Designing a minibinder for an Escherichia coli DUF4198 domain-containing protein

The target is a DUF4198 domain-containing protein from Escherichia coli: MAYCEFVTKYAKSFIPGEQQMPAQLYQSPTGHELEIIPLSDISRFSEDVKLKVLYKTSPLAGAIMELDSVSYLKSSRHTHAVEHKHPVHKAELTFVTNEDGIVTVPSLHIGQWLAKVQNKKSFQDKSLCDETVDVATLSFSRN

Starting binder: LKPGETIEILSNELKIRKEDKGGDKFYLAIYKLKYRFTGKEPRYSDDDNISIMRFFKEIEKELKN

All structures and binding outcomes here are computed predictions, and none comes from an experiment.

Q: What does F56N, in the binder's helix, do?

A: Predicted binding is essentially unchanged, so the starting design stays. Phe56 rests against target Ala11, Lys12 and Ser13, whereas the smaller asparagine only grazes target Ser13 and Ser139. The ring appears dispensable in this setting.

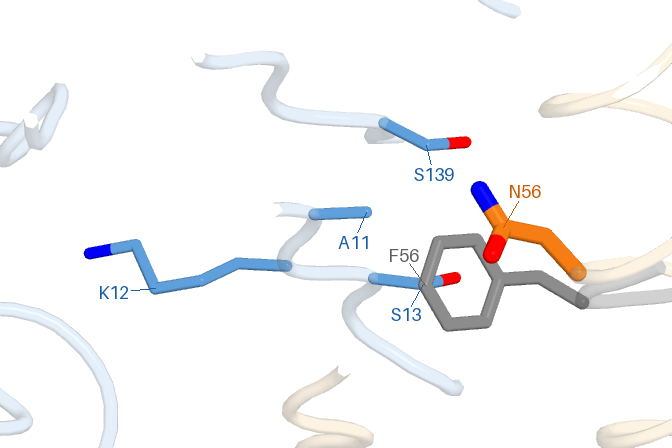
F56N beside target Ala11, Lys12, Ser13 and Ser139, with the old side chain gray, the new one orange and target residues blue. Each close-up shows one of several predicted models, with close polar atoms joined by dashes; some don't hold up in repeat predictions, and the text doesn't count them.

Q: How does Y27F/L28K, in the binder's second strand, fare?

A: It ranks far worse, with no reliable placement on the target. Binder Tyr27 originally pairs with target Ile15, and binder Leu28 touches target Lys12 and Phe14. A lysine may suit that hydrophobic, positively charged spot poorly, but neither edit is tested alone.

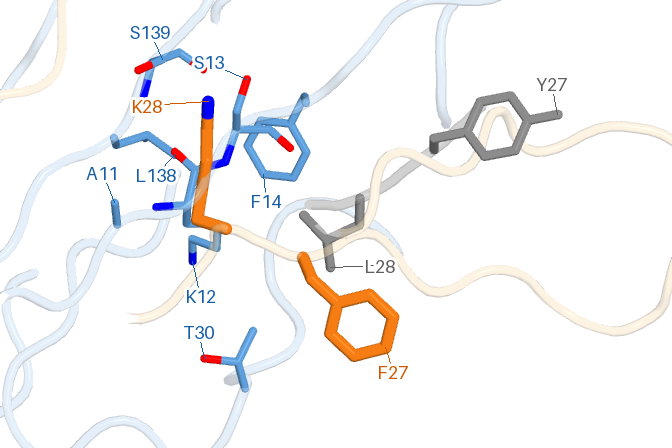
Y27F/L28K overlaid on the earlier pose, with target residues including Lys12 and Phe14.

Q: What follows from K21I/R36K, in the first and second strands?

A: Predicted binding is greatly improved, and this mutant becomes the best design so far. Position 21 still touches target Pro22, and position 36 still touches target Cys4 and Phe6. Binder Arg17 gains a hydrogen bond to the target's Pro29 backbone. Isoleucine may suit the nonpolar proline ring better than lysine does, though either edit could be responsible.

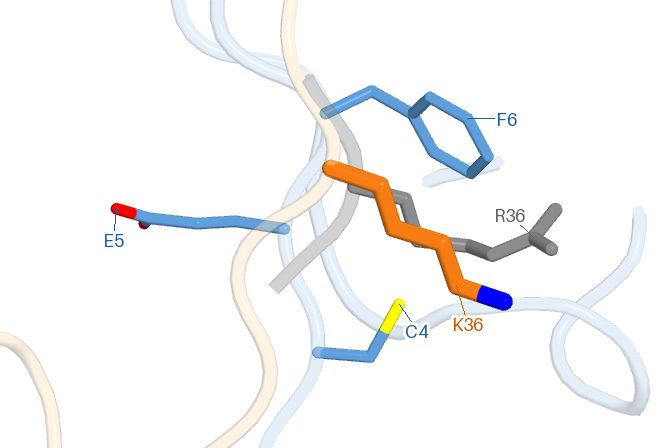
R36K beside target Cys4, Glu5 and Phe6.

Q: What happens when Y31F removes a hydroxyl from the second strand?

A: The edit is predicted to weaken binding sharply and is dropped. Both residues form a backbone hydrogen bond with target Ala11, so the local contacts do not explain the result. Elsewhere, hydrogen bonds to target Pro29 and His80 disappear.

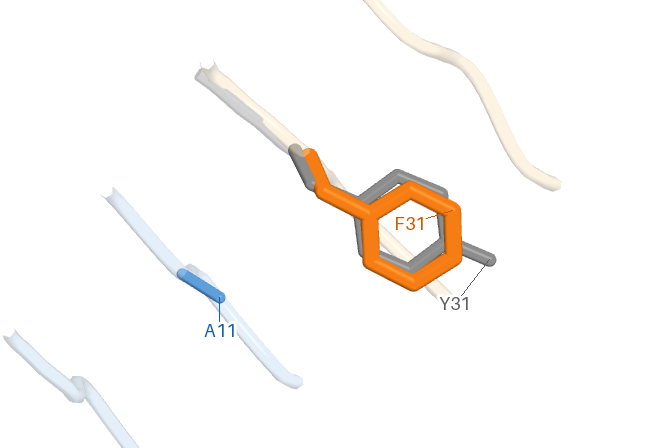
Y31F next to target Ala11.

Q: How does F26Y/E41N, in the second strand and the following loop, compare?

A: It ranks worse. Binder Tyr26 keeps most of phenylalanine's contacts along the target's Pro16 to Pro22 loop, adding a hydrogen bond to the Gln19 backbone but losing Pro16. Position 41 only skims the target before and after. The hydroxyl may shift the ring unfavorably, although its effect is not isolated.

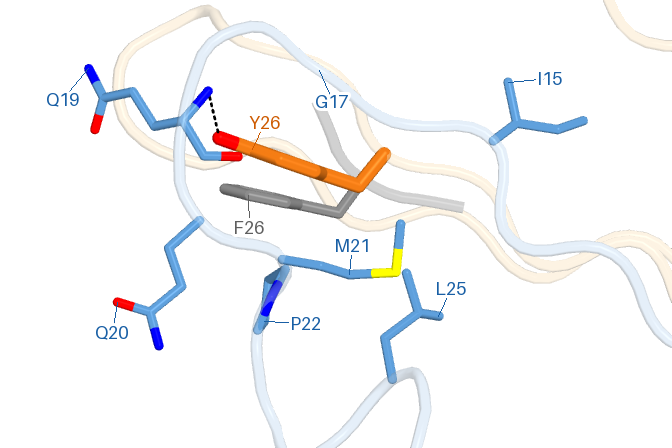
F26Y with target Gly17, Gln19, Gln20, Met21 and Pro22.

Q: What is the effect of the strand edits I21R/I30L?

A: Predicted binding is greatly reduced, and no dependable complex emerges. The original isoleucines touch target Pro22 from position 21, and target Thr30 and His32 from position 30. Added charge or altered branching could disturb these fits.

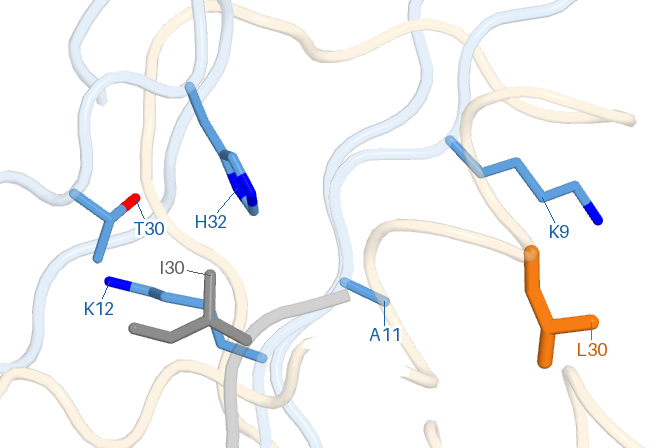
I30L superimposed on the earlier pose, with target residues including Thr30 and His32.

Q: Where does D24Y/F56A, in the second strand and helix, rank?

A: Far worse, with its position on the target uncertain. Binder Asp24 had formed hydrogen bonds to the backbone of target Glu18 and Gln19. Since the Phe56 ring was lost harmlessly earlier, replacing the aspartate is the likelier cause, though alanine may contribute.

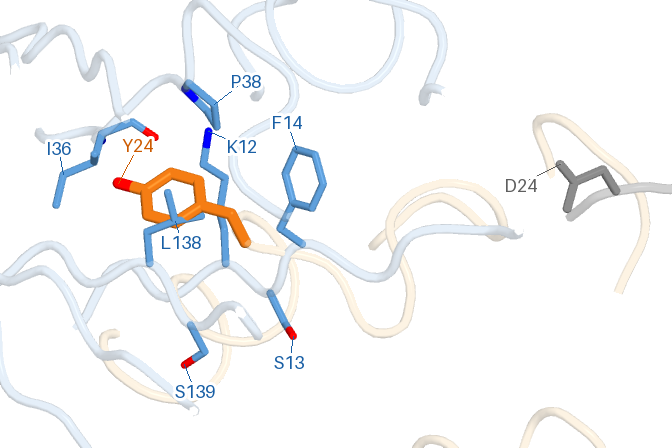
D24Y laid over the earlier pose, with target residues including Lys12, Ser13 and Phe14.

Q: What comes of A29L/D48I, in the second strand and helix?

A: The pair is predicted to strengthen binding and is carried forward. Binder Leu29 retains backbone pairing with target Ser13 and adds side-chain contact with target Ser13 and Ile15. Position 48 trades a salt bridge with target Lys9 for nonpolar contact with it, while binder Asp46 gains a salt bridge to target Lys116. Fuller hydrophobic packing plausibly explains the joint gain.

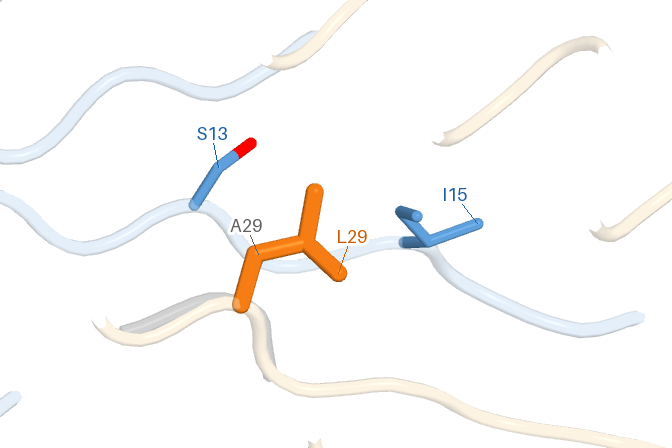
A29L beside target Ser13 and Ile15.

Q: How does the helix respond to D47Y?

A: Predicted binding is sharply reduced, and the mutant cannot be placed reliably. Binder Asp47 had formed a salt bridge with target Arg77. A bulky, neutral ring may suit this spot less well than a small acid.

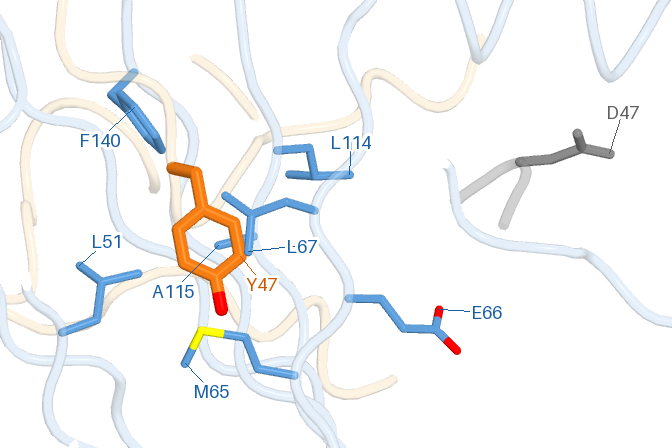
D47Y overlaid on the earlier pose, with target residues including Met65, Leu67 and Leu114.

Q: And D47T at the same position?

A: This also ranks far worse, without a trustworthy pose. Threonine is small, so bulk alone cannot explain both results. Aspartate's charge or its influence on local helix structure may matter.

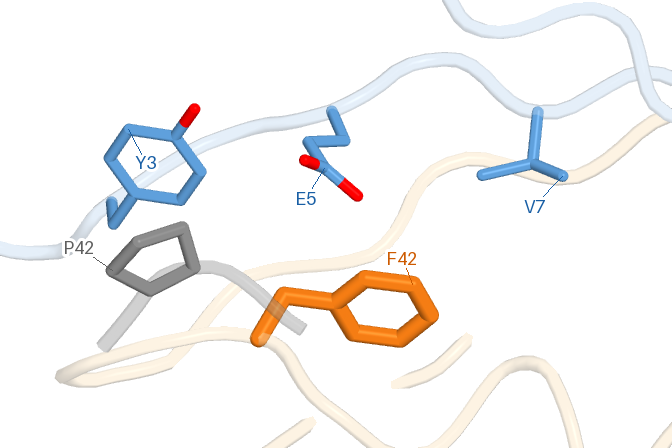
D47T superimposed on the earlier pose, with target residues including Lys12, Ser13 and Ser139.

Q: What does L10I/P42F, in the first strand and the loop, change?

A: Predicted binding stays about level, and the edits are not kept. Position 10 still meets target Phe6, and position 42 still meets target Tyr3, suggesting that these nonpolar replacements do similar jobs.

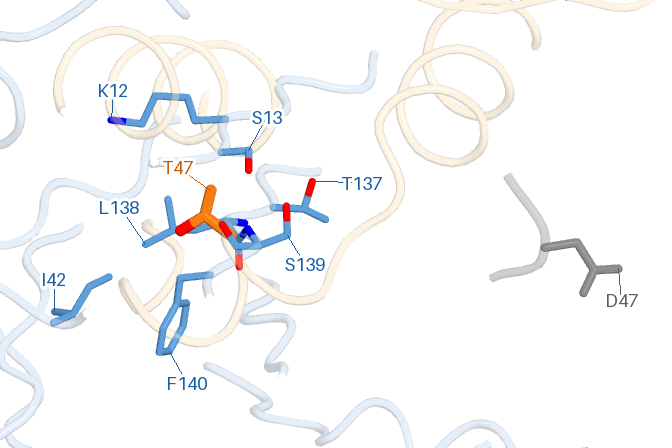
P42F near target Tyr3, Glu5 and Val7.

Q: How does the strand and helix combination F26Y/F56Q perform?

A: It is predicted to diminish binding greatly. Binder Tyr26 again bonds to the target's Gln19 backbone. Binder Gln56 forms hydrogen bonds with target Ser13 and Ser139 but gives up target Ala11 and Lys12. The new bonds may not repay the cost of pulling polar groups from water.

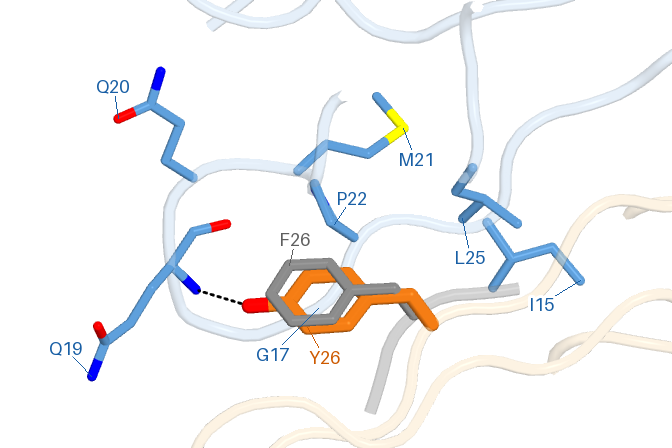
F26Y among target Gly17, Gln19, Met21 and Pro22.

Q: What about Y44D, in the loop before the helix?

A: Predicted binding is improved, making this the best design so far. By this stage binder Tyr44 has no stable target contact, and aspartate only brushes target His89. An acid may suit the nearby target Lys9 and Lys116, but direct contacts do not explain the gain. Binder Asp47 loses its salt bridge to target Arg77, so that bridge itself seems optional.

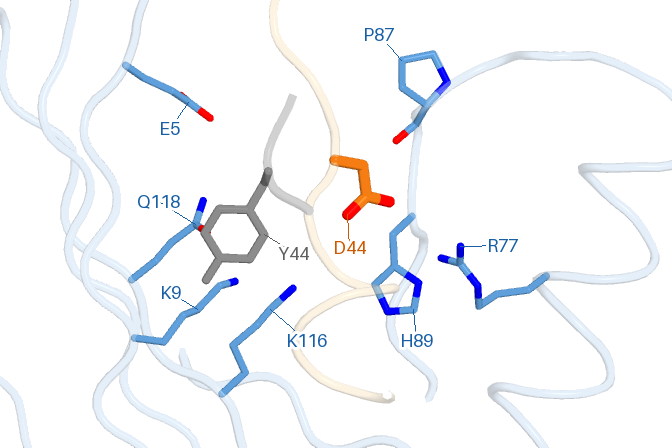
Y44D with target Lys9, Arg77, His89 and Lys116.

Q: What results from L33P/K36D in the second strand?

A: The mutant ranks far worse. Proline lacks an amide hydrogen, and position 33 loses its backbone bond to target Lys9, as does binder Tyr35 to target Val7. Position 36 also lets go of target Cys4 and Phe6. Disrupted strand pairing is a likely cause, though both edits may contribute.

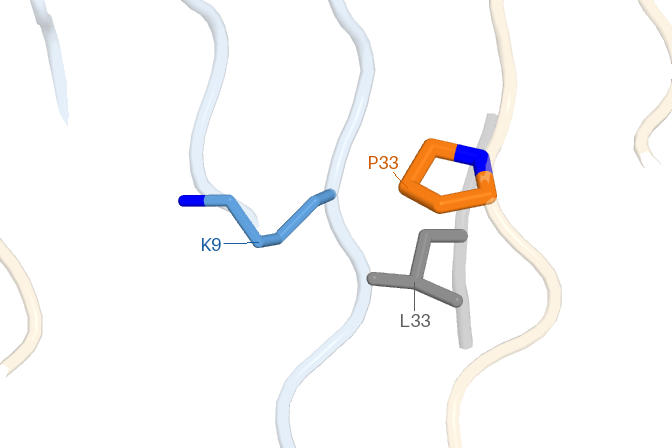
L33P next to target Lys9.

Q: How does E41Y/F56Y, in the loop and helix, turn out?

A: Predicted binding is reduced. Binder Tyr41 reaches target His86, where glutamate only grazed target Tyr3. Binder Tyr56 keeps the ring's contacts and adds hydrogen bonds to the backbone of target Ala11 and Lys12. However, binder Leu33 and Ser45 lose interactions with target Lys9, which may outweigh the additions.

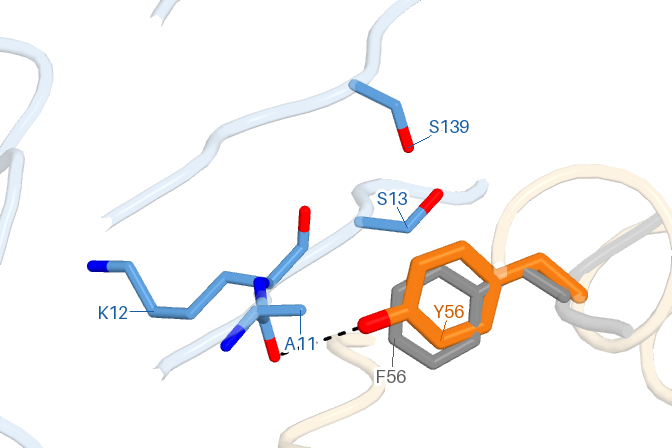
F56Y beside target Ala11, Lys12, Ser13 and Ser139.

Q: What does reversing a helix charge with E60R do?

A: Predicted binding is about the same, and Glu60 stays. Either side chain lies against target Ile15, suggesting that this contact uses the carbon stem more than the charged tip.

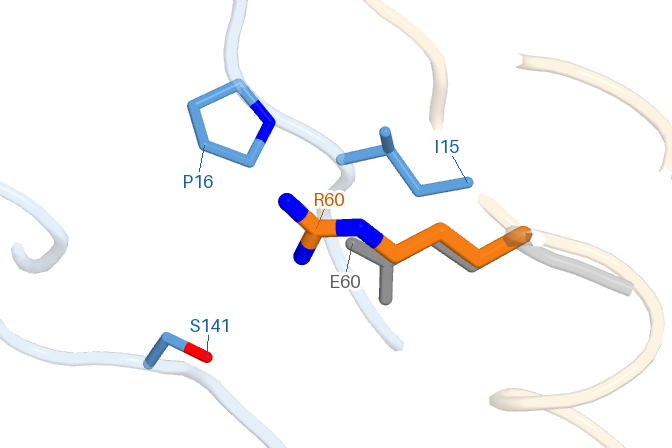
E60R near target Ile15, Pro16 and Ser141.

Q: How does F37R, late in the second strand, rank?

A: About equally, so it is not adopted. Backbone pairing with target Glu5 persists, and a salt bridge to that residue replaces the ring's contacts with target Tyr3 and Glu5. The exchange appears roughly even.

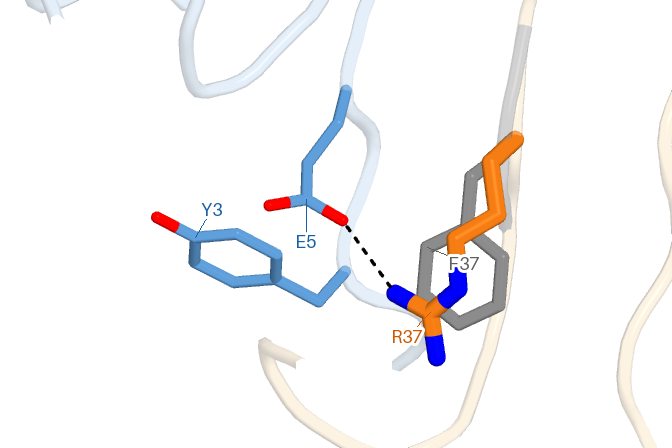
F37R beside target Tyr3 and Glu5.

Q: What is the outcome of the loop edits K2A/P42Y?

A: They are predicted to weaken binding. Position 2 has no lasting target contact in either form. Binder Tyr42 keeps proline's contact with target Tyr3 and adds target Glu5 and Lys120, but binder Phe37, Ser45 and Met53 lose interactions. Since phenylalanine was tolerated here alongside L10I, ring size alone is an unlikely explanation.

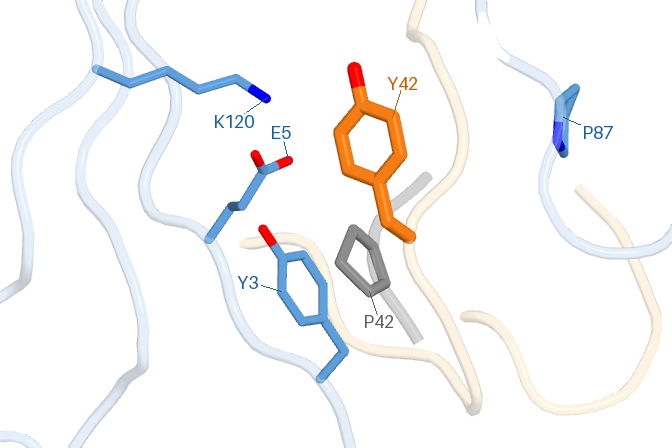
P42Y with target Tyr3, Glu5, Pro87 and Lys120.

The best design overall carries K21I/A29L/R36K/Y44D/D48I and ranks far better than the start: LKPGETIEILSNELKIRKEDIGGDKFYLLIYKLKYKFTGKEPRDSDDINISIMRFFKEIEKELKN

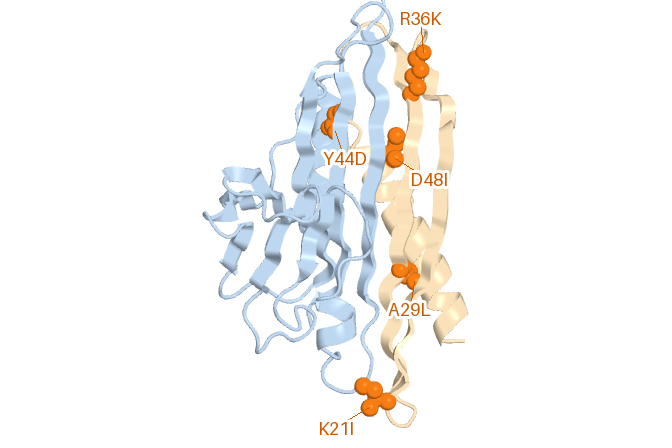
The final complex, with the target pale blue, the binder pale orange and side chains that differ from the start as orange spheres.

The predictions favor a binder strand, spanning positions 27 to 39, that pairs its backbone with target Tyr3 to Ile15, supported by a helix. They favor nonpolar binder side chains along this surface: Ile21 and Phe26 near target Pro22, Leu28 at target Phe14, Leu29 at target Ile15, Ile30 at target His32, and Ile48 along target Lys9. They also favor Lys36 and a small hydrogen-bond acceptor, Asp24, although all these side-chain preferences rest on paired edits.

Single edits support tyrosine at binder position 31 and aspartate at 44 and 47, while 37 and 60 tolerate arginine. Position 56 accepts asparagine, but no mutant that replaces its phenylalanine ranks better. The predictions argue against proline within the paired strand, against new charges at the hydrophobic positions 21 and 28, and against assuming that an extra hydrogen bond will help.